# A nanobody against Photosystem II extrinsic protein V

Our target was Photosystem II extrinsic protein V from Cyanothece sp.

Target sequence: AQLDATTRTVALNDQGKNITLSRRQVEDGQRLFNEACASCHAGGITKTNPSLDLSPETLALATPRRDSVAGLVDYMKDPTTYDGEDSIAEIHPSIKSADIYPKMRNLSEQDLTAIAGYILVQPKVQGEKWGGGKIYF

Starting nanobody, numbered sequentially along the chain: EVQLVESGGGLVQPGGSLRLSCAASGFFFGLFGMSWVRQAPGKGLEWVATIDQDGDSIDYVDSVKGRFTISRDNAKKSLYLQMNSLRAEDTAVYYCAKLSDDSNEIEYRGQGTLVTVSS

The predicted pose of the binder on its target:
């Protein structure tokens, strides 16, 4: 099996708590990610802004940190600039902007949690192949 | 903050049925196992039933097997207990409980809902 319990254990929040996702939750997260996110984020990249990919390093340096389930779910509900100062819901898919991003419209918190889990598991499965790597010098 | 709000208790005759509900907020409901526990008047807390985060692993105390059904709806952040064939010894305050991830110990419980089975 590709997904043992250690691989499925990810940060719950930015306060040192971890959580172990079920296999079903990771599988649901993959399906939902592919449906709602992969047009821009396949492989953990960000096609519209390659410097801000979904690698653990990029997520950890965001404000607030986005390298946990709580951080990613918060982002998907109401996304912000990388420094956390402004909402970008008008230009990034989210629950807040589901009226203009229909693929977000029916996603429950359980669905967002599954997507977050999938994102956080991928570096543990794919290593450096998840994310785009920096192109800058 | 974690909140668990139970409802659905009441007075029922022996052999009757009740359905308890628990509305959860303040945590990622679908990541945690949940339990029902109860406390009869003047007695200690008794574990009743447990359901894992996916609803795949379910267990009951022997005295309620075949009569009670635990279920959850993760999209609605809700836990349920269907209680059939109620007996006088089922009289108790029923509590919804959030379990910890690592130990399956009760981390939080609500204020409870009273079930009275009166002959």
């Amino acid at each position: 099996a590709q997904l043992d319990a250690t691989t499925r254990t990810v940060a719950l929040n930015d306060q040192g708590k971890n959580i172990t996702l079920s296999r079903r939750q990771v599988e649901d997260g993959q399906r939902l990610f592919n449906e709602a996110c992969a047009s821009c984020h396949a492989g953990g990249i960000t096609k519209t802004n390659p410097s801000l990919d979904l690698s653990p390093e990029t997520l950890a340096l965001a404000t607030p940190r986005r390298d946990s389930v709580a951080g990613l779910v918060d982002y998907m509900k109401d996304p912000t600039t990388y420094d956390g100062e402004d909402s970008i819901a008008e230009i990034h898919p989210s629950i807040k902007s589901a009226d203009i991003y229909p693929k977000m419209r029916n996603l429950s918190e359980q669905d967002l949690t599954a997507i977050a889990g999938y994102i956080l598991v991928q570096p543990k499965v794919q290593g450096e192949k998840w994310g785009g790597g920096k192109i800058y010098f | 903050e974690v909140q668990l709000v139970e409802s659905g208790g009441g007075l029922v005759q022996p052999g009757g049925s009740l359905r308890l509900s628990c509305a959860a907020s303040g945590f990622f409901f679908g990541l945690f196992g949940m339990s029902w526990v109860r406390q009869a008047p003047g007695k200690g807390l008794e574990w009743v039933a447990t359901i894992d985060q996916d609803g795949d692993s379910i267990d009951y105390v022997d005295s309620v097997k075949g009569r009670f059904t635990i279920s959850r709806d993760n999209a609605k952040k809700s836990l349920y207990l269907q209680m059939n064939s109620l007996r006088a010894e089922d009289t108790a305050v029923y509590y919804c409980a959030k379990l910890s991830d690592d130990s399956n110990e009760i981390e939080y419980r609500g204020q409870g809902t009273l079930v009275t089975v009166s002959s």

All structures and binding effects here were computed rather than measured, and may be mistaken.

## The CDR1 and CDR2 loops

The first candidate changed the binder's Leu31 to Val, in CDR1. The leucine lay against the target's Ile19 and Thr113. Predicted binding was essentially unchanged, and the starting design remained the incumbent. Valine kept Ile19 but lost Thr113, suggesting that a shorter hydrophobic side chain could do most of the job.

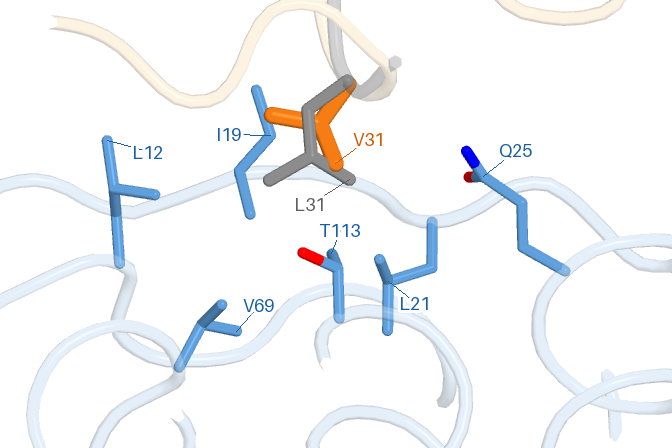
Leu31 (gray) to Val (orange), with target residues in blue, including Ile19, Val69 and Thr113. In every panel, a dashed line is a polar contact in that particular model; the text goes by what most predictions agree on, which may be fewer bonds.

Next came Gly30 to Leu with Leu31 to Tyr. The glycine's backbone hydrogen-bonded to target Gln25, beside the leucine's contacts with Ile19 and Thr113. Predicted binding was much weaker, and the nanobody could not be placed reliably. Two larger side chains may have crowded the interface.

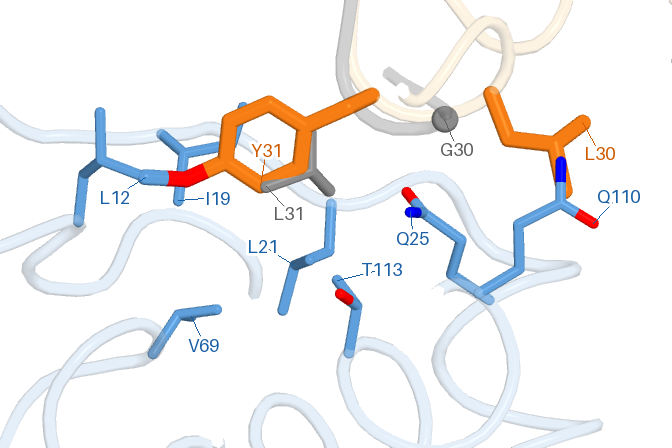
Gly30 to Leu and Leu31 to Tyr, with target Ile19, Gln25, Gln110 and Thr113.

Another candidate paired Phe28 to Tyr with Gln53 to Leu. The phenylalanine nestled among target Leu12, Val69, Ala70, Val73 and Glu109, while the glutamine, in CDR2, hydrogen-bonded to target Gln25. The pair ranked far lower, with an uncertain binding position. A hydroxyl on a mostly hydrophobic patch could have been costly, as could losing the hydrogen bond.

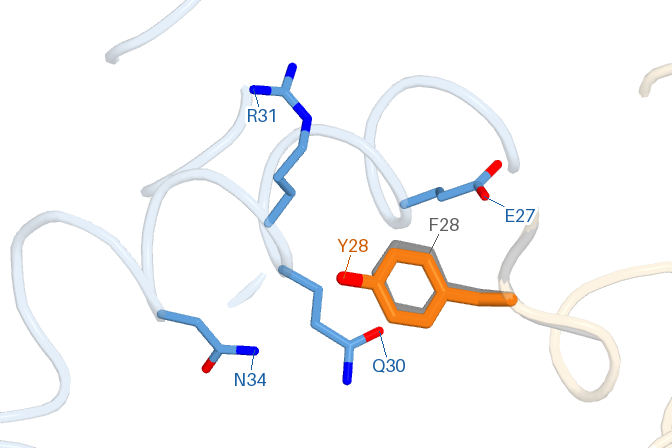
Phe28 to Tyr, with the old binder overlaid on the new pose, near target Glu27, Gln30, Arg31 and Asn34.

Phe28 to Tyr, at that same patch, was also combined with Asp54 to His. The CDR2 aspartate hydrogen-bonded to target Ser22 and touched Arg24. The predicted loss was large, and no dependable arrangement emerged. Tyrosine was the common suspect, but it was never tested alone.

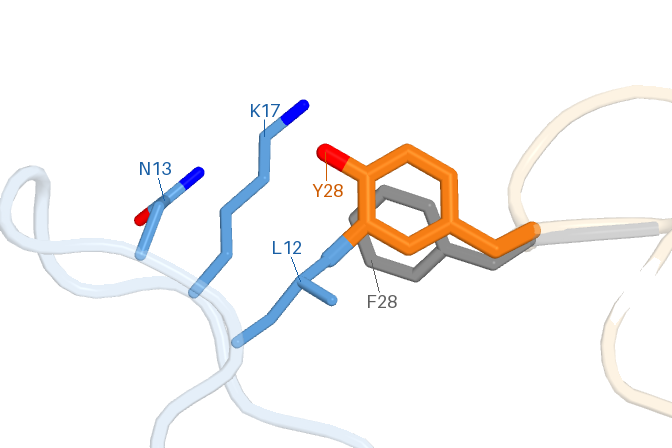
Phe28 to Tyr, with the old binder superimposed on the new pose, near target Leu12, Asn13 and Lys17.

## CDR3 and the target's Lys17

The following candidate carried Phe29 to Tyr and Asp101 to Glu. The phenylalanine had no lasting target contact; the aspartate, in CDR3, touched target Ile19. Predicted binding improved slightly, making this the incumbent. Tyr29 made no lasting contact either, while Glu101 lay against target Lys17 and formed a salt bridge with it. Glutamate's extra reach plausibly helped, though the edits were not separated.

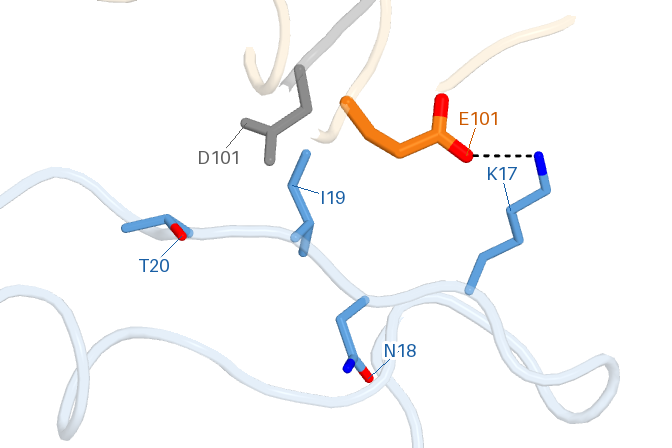
Asp101 to Glu, beside target Lys17, Asn18, Ile19 and Thr20.

## Around the target's Gln25

Gly30 to Asn then came with Gln53 to Asn. Both old residues hydrogen-bonded to target Gln25, and the glutamine now also touched target Ser22 and bonded to the backbone of Thr20. This candidate was predicted to bind far more weakly. Its placement was too uncertain to interpret, but position 30 may have become too bulky, or position 53 too short.

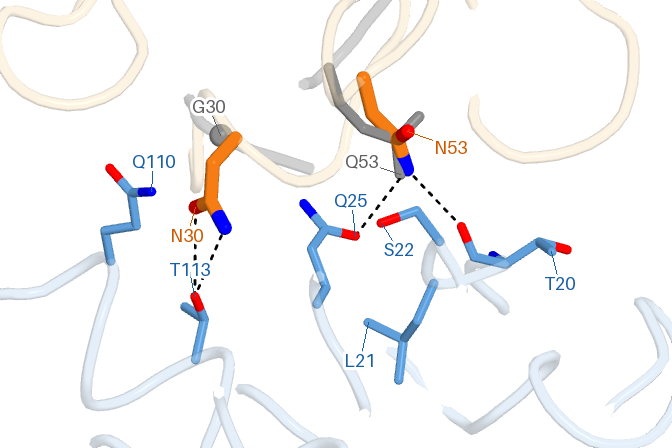
Gly30 to Asn and Gln53 to Asn, with target Thr20, Ser22, Gln25 and Gln110.

Next were Phe28 to Leu and Gln53 to Lys. The ring rested on target Leu12, Ala70, Val73 and Glu109, and the glutamine met Thr20, Ser22 and Gln25. Predicted binding was greatly reduced. Without a trustworthy model of the complex, the contacts offered no explanation.

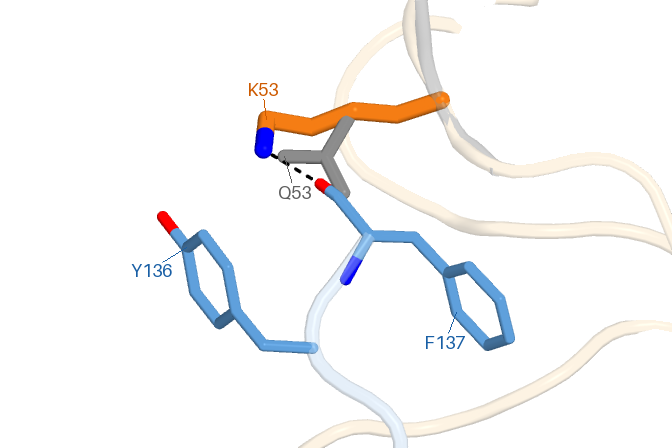
Gln53 to Lys, with the old binder overlaid on the new pose, near target Tyr136 and Phe137.

Another candidate combined Gly30 to Ala with Ser103 to Gly. The glycine offered only its backbone bond to target Gln25, and the CDR3 serine had no persistent target partner. Predicted binding was stronger, and both edits entered the incumbent. Ala30 kept that bond and touched target Gln110, which also gained a backbone hydrogen bond with the binder's framework Ala75. Gly103 found no partner, so the added methyl group, perhaps filling a small gap, seemed the likelier cause.

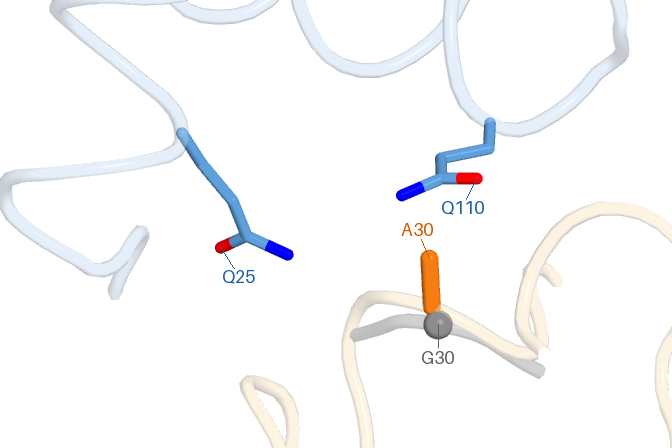
Gly30 to Ala, with target Gln25 and Gln110.

## CDR3 away from the contact surface

Then came Ser100 to Asp and Asn104 to Thr, at binder positions that did not consistently touch the target. The candidate ranked about level, and the incumbent stayed. Neither replacement engaged the target, which probably explained the indifference.

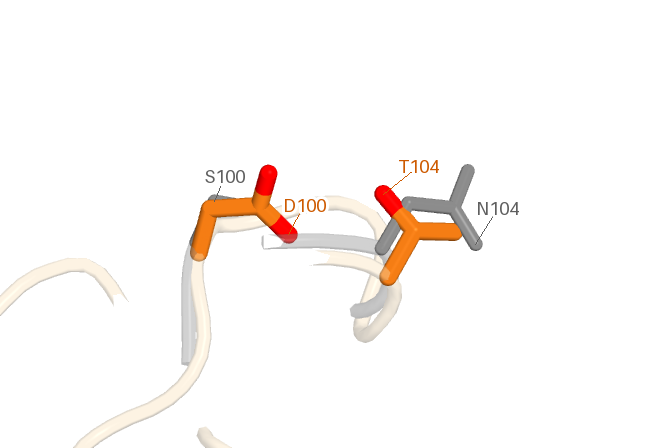
Ser100 to Asp and Asn104 to Thr, with no target residue near enough to draw.

## The hydrophobic patch and the target's Arg24

Phe28 to Leu and Gln53 to Lys returned, now on the incumbent carrying Ala30 and Gly103. The ring still met target Leu12, Ala70, Val73 and Glu109, and the glutamine still met Thr20, Ser22 and Gln25. Predicted binding hardly changed, and the pair was not kept. Leu28 traded target Leu12 for Val69, while Lys53 retained only the bond to Thr20's backbone. The same pair had earlier brought a large predicted loss, so its effect depended on the surrounding sequence.

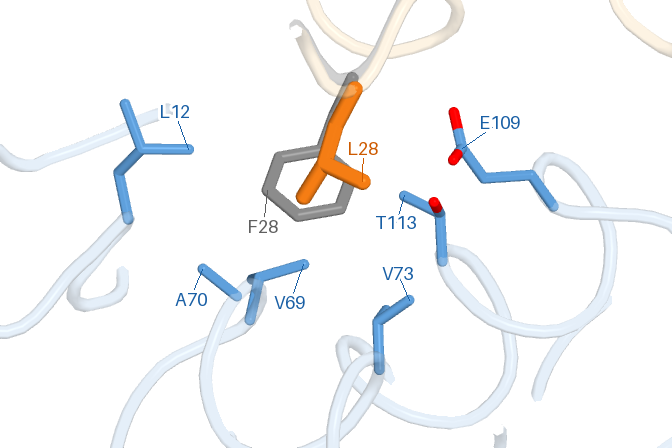
Phe28 to Leu, among target Leu12, Val69, Ala70, Val73 and Glu109.

The next edit was Asp56 to Thr, at a CDR2 residue that formed a salt bridge with target Arg24. A slight predicted loss followed, leaving the incumbent in place. Threonine only grazed the arginine, and the binder's Asp54 stopped resting against it. A neutral side chain presumably could not replace the charge pairing.

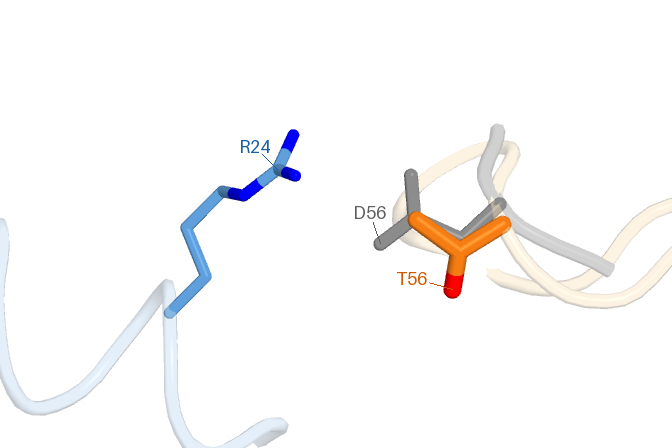
Asp56 to Thr, beside target Arg24.

Phe28 to Leu was then tried alone, replacing the ring that touched target Leu12, Ala70, Val73 and Glu109. This candidate was predicted to bind more tightly and became the incumbent. Leu28 again exchanged Leu12 for Val69, while the binder's Leu31 also reached Val69 and its Phe32 picked up Leu12. The smaller side chain apparently let the loop settle more snugly. By comparison, lysine at 53 seemed to have cancelled this benefit, perhaps by giving up target Gln25.

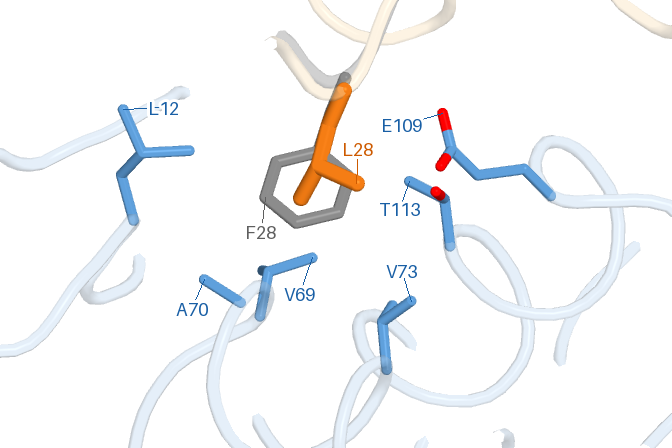
Phe28 to Leu, with target Leu12, Val69, Ala70, Val73 and Thr113.

## Beside the target's Gln110

Ala30 to Gly removed the methyl group from a residue that touched target Gln110 and hydrogen-bonded to Gln25. Predicted binding was weaker, so alanine stayed. The backbone bond to Gln25 survived, but Gln110 lost both its contact with position 30 and its bond with the binder's Ala75. This isolated alanine's contribution and supported the idea of a small gap being filled.

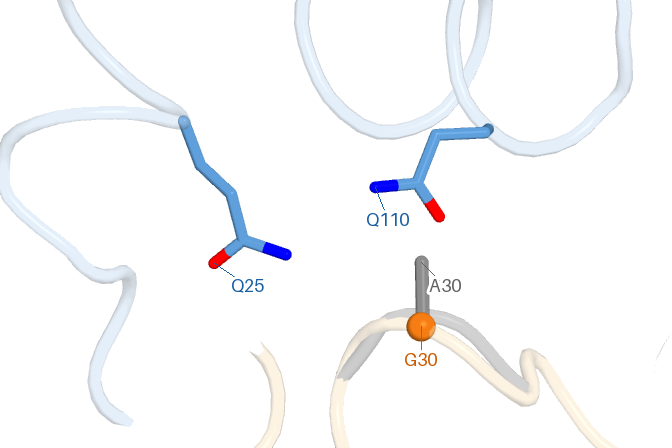
Ala30 to Gly, with target Gln25 and Gln110.

Ala30 to Ser came with Glu101 to His. The alanine met target Gln25 and Gln110, while the glutamate paired with target Lys17 and now touched Leu12 and Ile19. The candidate ranked lower and was dropped. Serine preserved alanine's contacts, whereas histidine merely brushed target Asn18 and Ile19. Losing glutamate's interactions was the likelier cause, although the binder's Glu107 took over a salt bridge to Lys17 and serine could not be cleared.

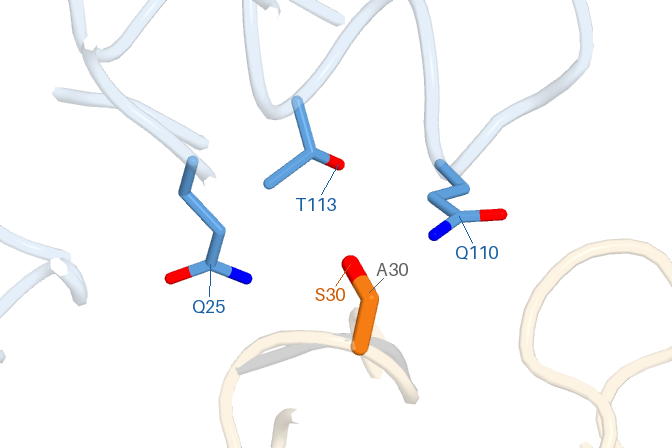
Ala30 to Ser, with target Gln25, Gln110 and Thr113.

## The whole interface

The best design carried Phe28 to Leu, Phe29 to Tyr, Gly30 to Ala, Asp101 to Glu and Ser103 to Gly. Its interface was confidently modelled, and its predicted binding was far stronger than the starting design's.

Final sequence: EVQLVESGGGLVQPGGSLRLSCAASGFLYALFGMSWVRQAPGKGLEWVATIDQDGDSIDYVDSVKGRFTISRDNAKKSLYLQMNSLRAEDTAVYYCAKLSEDGNEIEYRGQGTLVTVSS

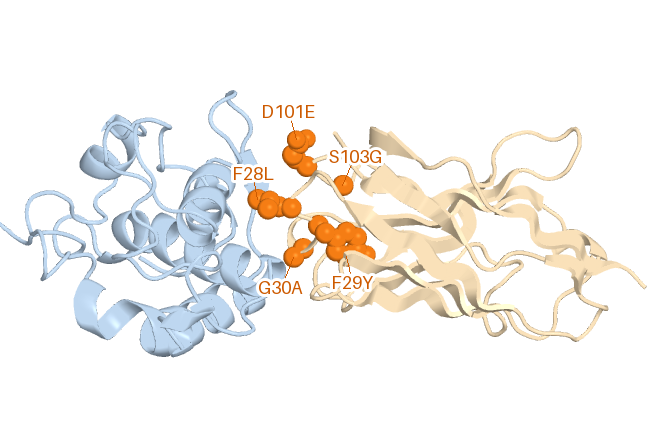
The final complex, with the target pale blue, the binder pale orange and the changed side chains as orange spheres.

So what did this target want? In CDR1, the predictions favored compact hydrophobic side chains: leucine at 28 against target Val69, Ala70 and Val73, and alanine at 30 against Gln110. The binder's Leu31 and Phe32 covered target Ile19, with valine tolerated at 31.

Around these, they favored polar partners: glutamine at 53 for target Thr20 and Gln25, aspartates at 54 and 56 for Ser22 and Arg24, and probably glutamate at 101 for Lys17. The framework's Asn74, Ala75 and Lys77 met target Gln110 and Glu109 but were never varied.

The predictions argued against glycine at 30 and, mildly, against losing the charge at 56. Paired edits also cast suspicion on tyrosine at 28, added bulk at 30 or 31, replacements for Gln53, and histidine at 54 or 101.